Q: The target is a transcriptional repressor from candidate phyla bacteria, and the binder is a 67-residue minibinder.

Target: MKNTKFTQELRGIFAASAKPLTVADILGILRLKKLRPNKTTIYRQLEKMTRAKDLEHVHFESRGLGYEKAREHHHHLICNSCEKIEDLVIKDEQKMFDRLLGRKEFKAQEHHLEIFGLCMACSR

Starting binder: MNEDDIVAELSRYRSGDDEWLAVKVHSTKDPSISIILAFPADPDQEDEALEIARAAFRLIVRALENQ

In silico complex, binder last:
């Protein structure tokens, strides 16, 4: 890790962002701030922050892996048109996943689920 | 929903020291909804991951129709 200044800059970016960011998004923001770490350096730090539970992964359909500030249990509805992200609560979610994961001796202690559709504004 | 209409696509990525499987699932008959389900898994669990993601897709679509 290069220095604590870089880590603090990343925390500020996520604190100011209303939506998840990819490595490409973060690189663009850092370049505007005259910071020029390479993608590998950014990726390593983001993964370190994810392991520390400061960040969570978000999977975009076309942009791949993104990151957001960690928060309580939620799932994402990602709009296919505008990419707006809304929190989604699925009724009986725990029961659904217990049934799915318990059908096989498949032990996944964590998972990420992204649901893609149209937000209310794009679905009129 | 017909199983032949459900398409599941698997990819791999690394997060920290873990390898993850990500499965995108959609219907060819209704492209307006899809999911990506990702979890840490061993390389020999691809068939299980695909089966689970297809089942999750069916349950999620049904749950959304009932909400």
């Amino acid at each position: 890790m290069k220095n604590t200044k870089f880590t603090q800059e990343l925390r500020g970016i996520f604190a100011a962002s209303a939506k998840p960011l990819t490595v490409a998004d973060i690189l663009g923001i850092l370049r505007l701030k005259k910071l020029r770490p390479n993608k590998t350096t950014i990726y390593r730090q983001l993964e370190k922050m994810t392991r520390a539970k400061d960040l969570e992964h978000v999977h975009f359909e076309s942009r791949g892996l993104g990151y957001e500030k960690a928060r309580e249990h939620h799932h994402h509805l990602i709009c296919n048109s505008c990419e707006k992200i809304e929190d989604l609560v699925i009724k009986d979610e725990q029961k659904m996943f217990d049934r799915l994961l318990g059908r096989k001796e498949f032990k996944a202690q964590e998972h990420h689920l992204e649901i893609f559709g149209l937000c209310m504004a794009c679905s009129r | 929903m017909n199983e032949d209409d459900i398409v599941a696509e698997l990819s791999r990525y690394r997060s920290g020291d873990d390898e993850w499987l990500a499965v995108k699932v959609h219907s060819t008959k209704d492209p307006s909804i899809s999911i990506i389900l990702a979890f840490p898994a061993d390389p020999d669990q691809e068939d299980e991951a695909l089966e689970i993601a297809r089942a999750a897709f069916r349950l999620i679509v049904r749950a959304l129709e009932n909400q």

How does the binder sit?

A: Its third strand pairs with the backbone of target H112, E114 and F116. Binder I35, L37, F39 and the helix cover a hydrophobic patch including target L100, L101, F106, L113 and I115. All structures and binding effects here are computed, and none has been tested experimentally.

Q: Call the best binder so far the template. How does the binder mutation A38S compare with it?

A: Predicted affinity matches closely, so the template stays. Serine keeps the strand's backbone bond to target H112, and losing alanine's contact with target H59 seems to cost little.

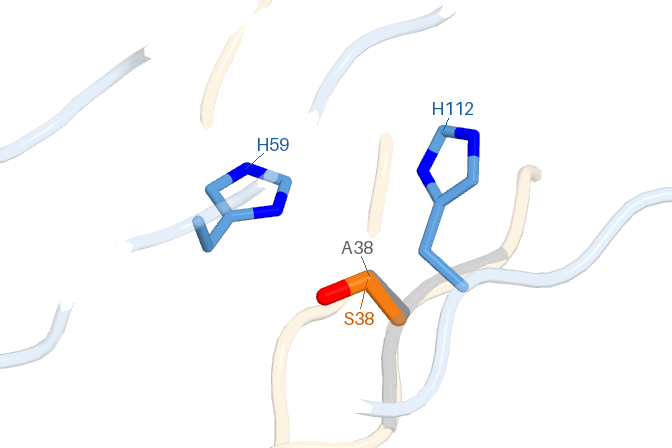
A38S beside target H59 and H112, with the old side chain gray, the new one orange and target residues blue. These views use one predicted model apiece and draw its polar contacts as dashes; the description keeps to bonds found in a majority of the models.

Q: Does S15T/A22P/Q45E/I52L bind less well than the template?

A: No, just as well in the prediction, and it is not adopted. Binder T15 trades hydrogen bonds to target E47 and H57 for contact with target L65, while helix residue L52 adds target L100. Gains and losses may cancel.

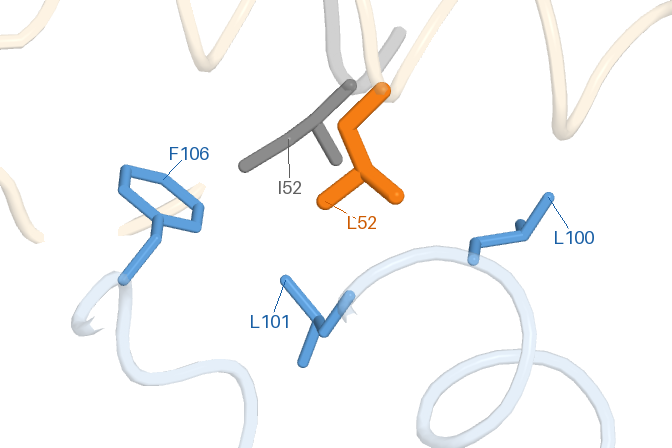
I52L with target L100, L101 and F106.

Q: True or false: Y13Q/K24E/I52F/A56H changes binding very little.

A: False; predicted binding deteriorates sharply, and no reliable pose emerges. Binder K24 forms a salt bridge with target E61, which glutamate would probably repel. The larger helix residues may also crowd the hydrophobic patch.

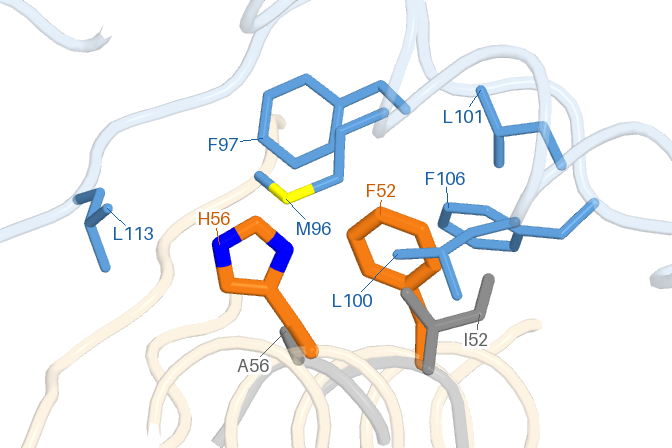
I52F and A56H among target M96, F97, L100, L101, F106 and L113.

Q: Would E48R bind better or worse?

A: Neither; it is predicted to be about the same, and the template stands. This helix position exchanges packing against target F106 for a hydrogen bond to the backbone of target L101.

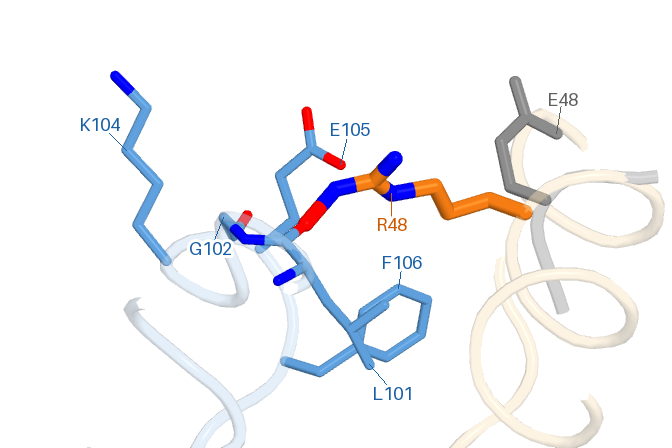
E48R near target L101, K104, E105 and F106.

Q: Explain what S32D does to binding.

A: It leaves modelled binding essentially unchanged and is not kept. The loop residue gains a backbone hydrogen bond to target N80 and contact with target L118, while binder P40 loses target E110.

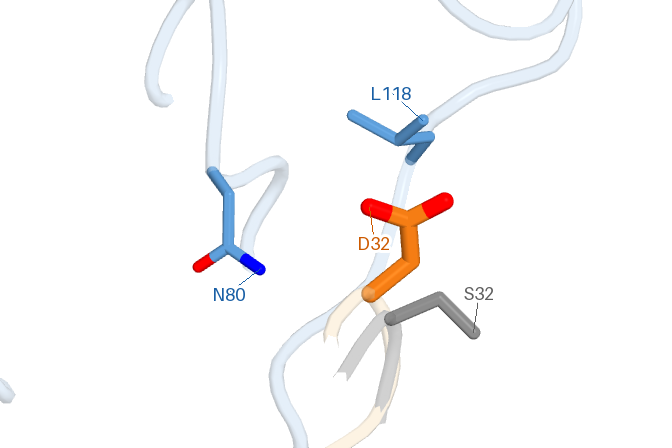
S32D with target N80 and L118.

Q: How does G16D/I36V/L37A/A55L compare with the template?

A: It falls far short in predicted affinity and cannot be placed confidently. Binder I36 rests on target H59 and F116, and binder L37 on target F97, H111 and L113. Shortening both plausibly hollows out the interface, though neither is tried alone.

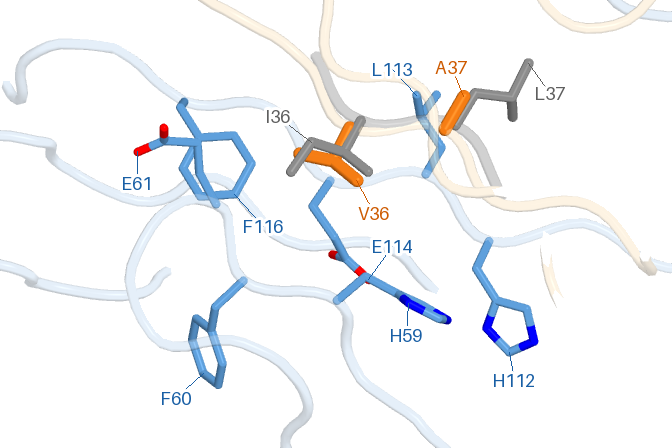
I36V and L37A with target H59, H112, L113, E114 and F116.

Q: Does K24Y/I35K/I36Y/A63M bind less well?

A: Yes, far less well by prediction, with no dependable pose. Binder I35 lies against target L113 and I115, where lysine would probably bury a charge. Tyrosine also cannot reproduce binder K24's salt bridge.

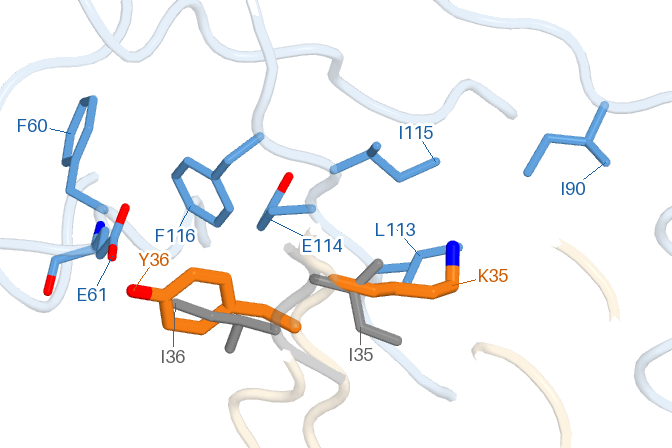
I36Y and I35K laid onto the earlier design's pose, near target E61, L113, I115 and F116.

Q: True or false: W20T/S34F makes little difference.

A: False; computed binding deteriorates and the pose becomes uncertain. Threonine removes the broad ring that covers target E110 and H112, while phenylalanine adds bulk where the third strand pairs with target F116. Either could be responsible.

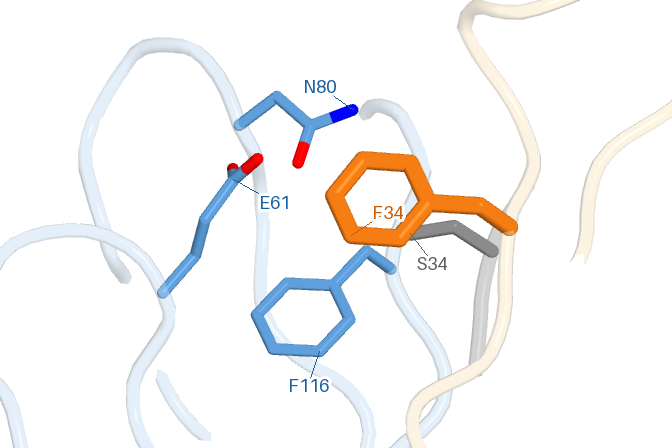
S34F near target E61, N80 and F116.

Q: Would P31N bind better or worse?

A: Better, the prediction says, and it becomes the template. Neither residue in this loop makes steady target contact. Binder Q67 gains a hydrogen bond to the backbone of target V89, so the benefit may be indirect, perhaps through a less constrained loop.

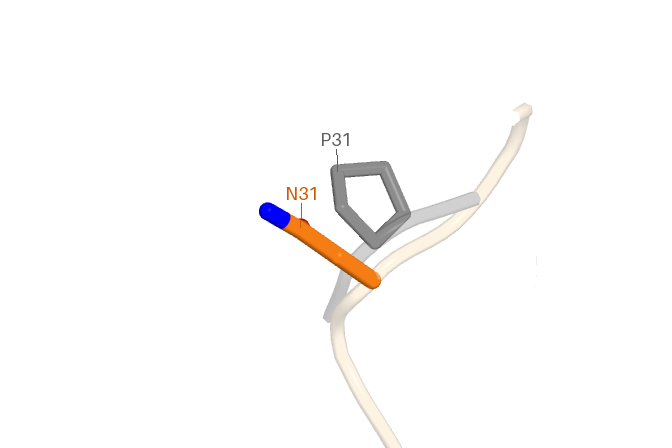
P31N, with no target residue close enough to draw.

Q: What does I35E/E48R/A56R/L64I do to binding?

A: It severely impairs predicted binding, leaving no trustworthy pose. Binder E35 would face target L113 and I115, and binder R56 target F97 and L100. Both settings seem too oily for a charge.

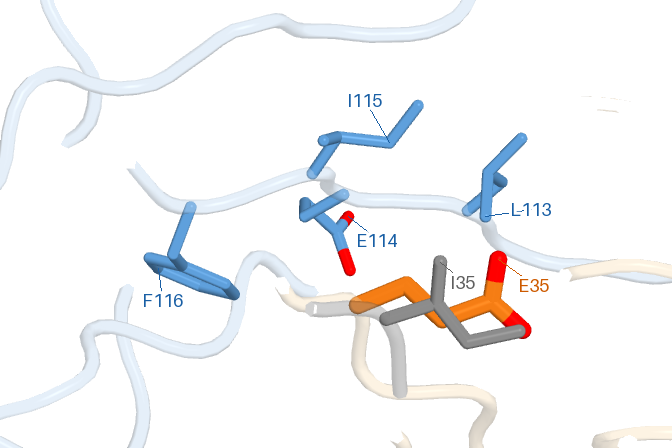
I35E with target L113, E114, I115 and F116.

Q: How does A38T/F39L/E48A/A63R measure up?

A: It falls short of the template in predicted affinity. The two strand positions keep their partners, but binder A48 loses target F106. Binder R63 bonds to the backbone of target K91 yet approaches target R99, a possible repulsion.

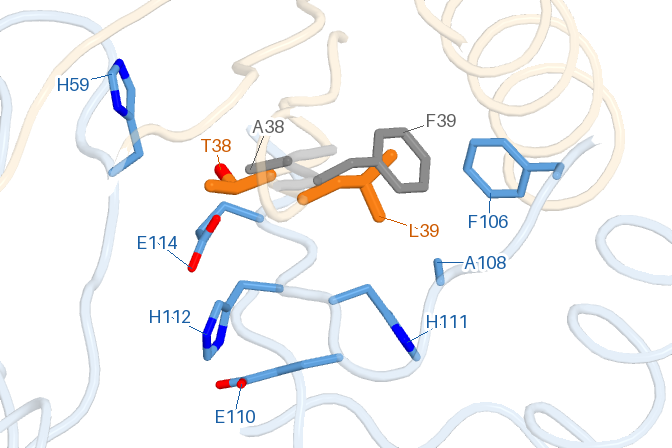
A38T and F39L near target H59, F106, H111 and H112.

Q: Does I35L/E51Q bind less well?

A: Yes, it is predicted to. Leucine still contacts target L113 and I115, but neutral glutamine gives up the helix's salt bridge to target R103. Binder Q45 and E48 also lose target F106. Changed shape and lost charge could both contribute.

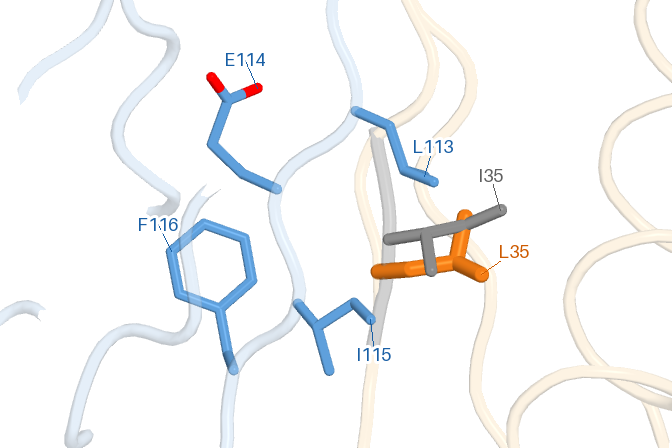
I35L beside target L113, E114, I115 and F116.

Q: True or false: S34N/I36W/A55V/A63K hardly changes binding.

A: False; modelled binding deteriorates. All four residues add packing, including binder W36 on target E114 and binder V55 on target L100, although binder K24 stops packing against target E61. The contacts do not readily explain the decline.

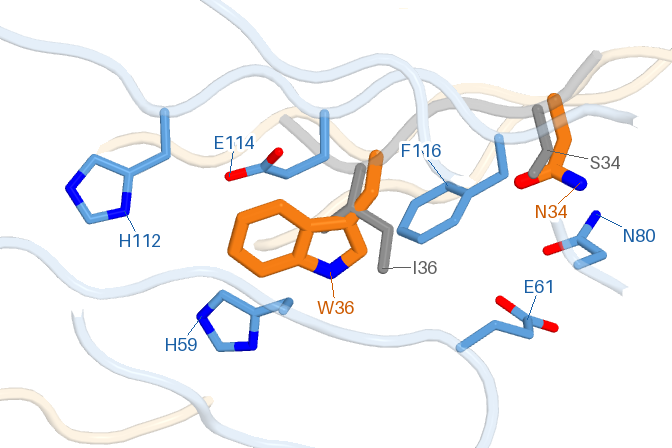
I36W and S34N with target H59, E61, E114 and F116.

Q: Would A56N bind better or worse?

A: Worse, according to the prediction. The helix alanine only grazes target F97 and L100, and asparagine gains no firm contact, while binder Q67 loses its bond to target V89. A polar amide probably suits these hydrophobic surroundings poorly.

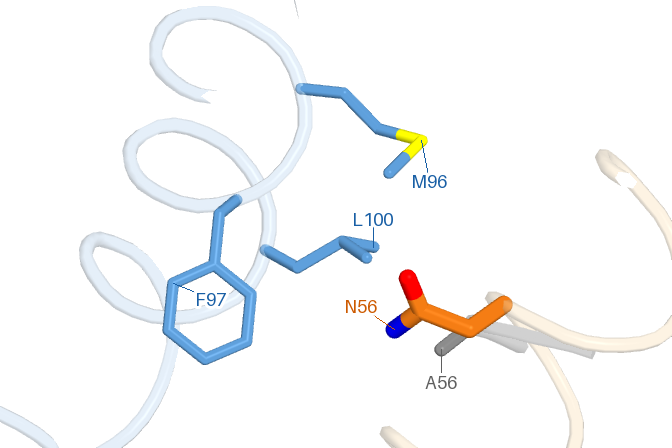
A56N near target M96, F97 and L100.

Q: Explain the effect of D17G/D18R/A38S/E48R.

A: It greatly enhances predicted binding, and all four mutations enter the template. The backbone of binder loop residue G17 bonds to target E47, and binder Y13, S15 and W20 gain contacts with target H57. Binder R18 sits near the like charge of target K53, apparently tolerably. A38S and E48R each change little alone, which hints at a benefit from replacing the aspartates, but no design isolates that.

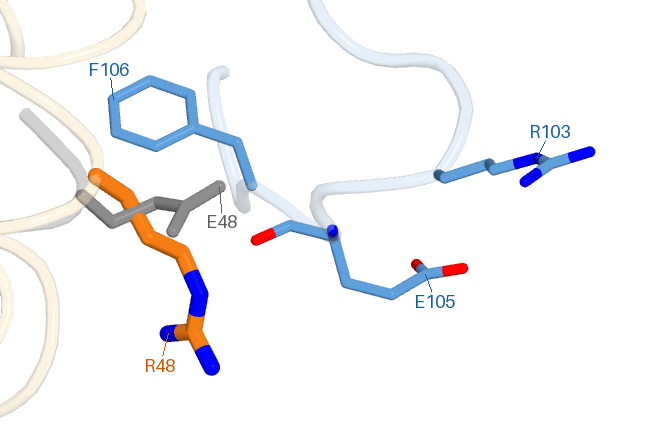
E48R with target R103, E105 and F106.

Q: How does S15Y/F39V/R48E/L59E compare with this template?

A: It falls short in predicted affinity, despite added contacts. Binder Y15 reaches target T50, L65 and Y67, and binder E59 forms a salt bridge with target R99. Losing leucine's packing on target L100 may outweigh these, but the cause is unclear.

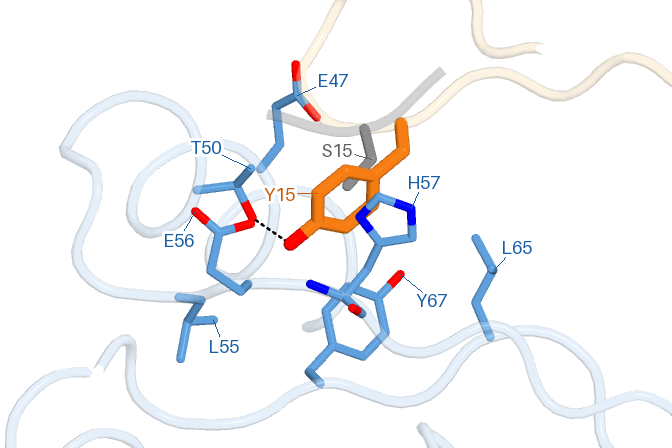
S15Y among target T50, H57, L65 and Y67.

Q: Does S32T/I52L bind less well?

A: No, it is predicted to bind better, and both mutations are kept. Binder T32 only brushes the target, whereas binder L52 adds target F97 to its contacts with target L100, L101 and F106. Binder F39, E51 and A55 gain packing too. The helix may sit more snugly, but I52L also appears in an earlier neutral design, so it cannot take sole credit.

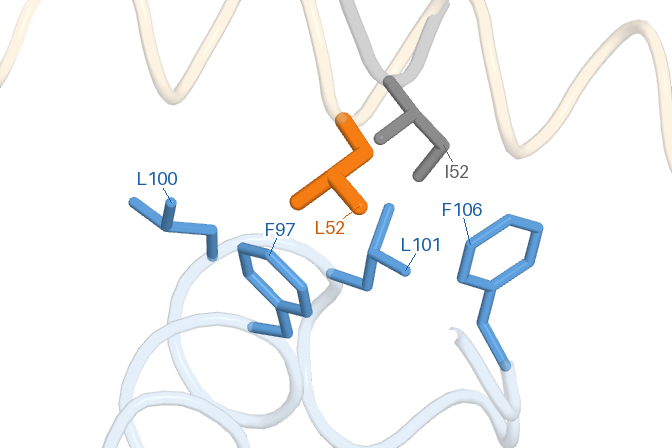
I52L with target F97, L100, L101 and F106.

Q: True or false: Y13L/K24R/L37R/L52Y changes binding very little.

A: False; predicted binding deteriorates greatly, without a credible pose. Leucine cannot make binder Y13's hydrogen bond to target H57, binder R37 would put charge against target L113, and binder Y52 may overfill its hydrophobic site.

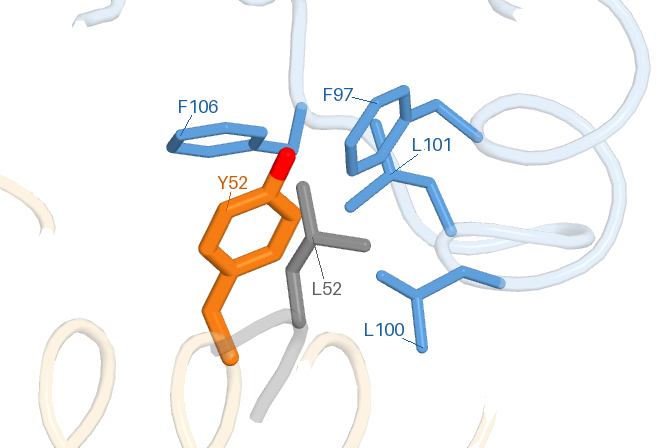
L52Y with target F97, L100, L101 and F106.

Q: Which design is best overall?

A: The one carrying D17G/D18R/P31N/S32T/A38S/E48R/I52L, which has a confidently modelled interface and is predicted to bind far better than the start.

Final binder: MNEDDIVAELSRYRSGGREWLAVKVHSTKDNTISIILSFPADPDQEDRALELARAAFRLIVRALENQ

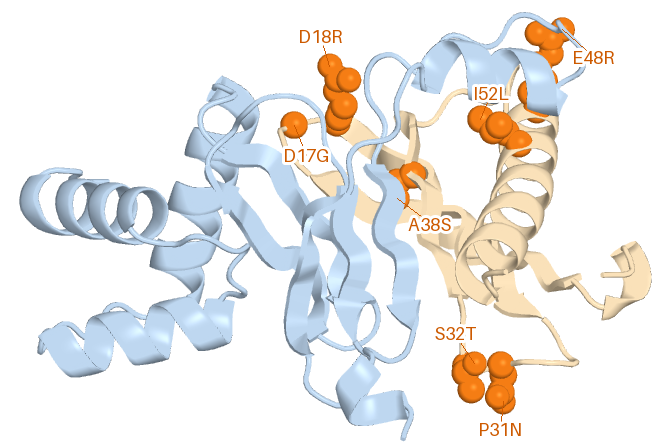
The final complex, with the target pale blue, the binder pale orange and side chains that differ from the start as orange spheres.

Q: What does this target want from a binder?

A: The predictions favor a strand whose positions 34, 36 and 38 pair with the backbone of target F116, E114 and H112. Around it they favor hydrophobic side chains: binder I35, L37 and I60 at target L113 or I115, binder I36 at target H59 and F116, and binder F39, L52 and L59 across the patch from target M96 to F106.

At the edges, they favor aromatic binder Y13 and W20 by target H57, a glycine loop by target E47, and salt bridges from binder K24 to target E61 and from binder E51 to target K104. Asparagine is preferred over proline at binder position 31, and position 48 accepts either charge.

They disfavor asparagine in place of the small binder A56. Designs with charge at binder 35, 37 or 59, or aromatic rings at 36 or 52, also fare worse, although that evidence comes only from combined mutations. Extra contacts alone do not ensure better predicted binding.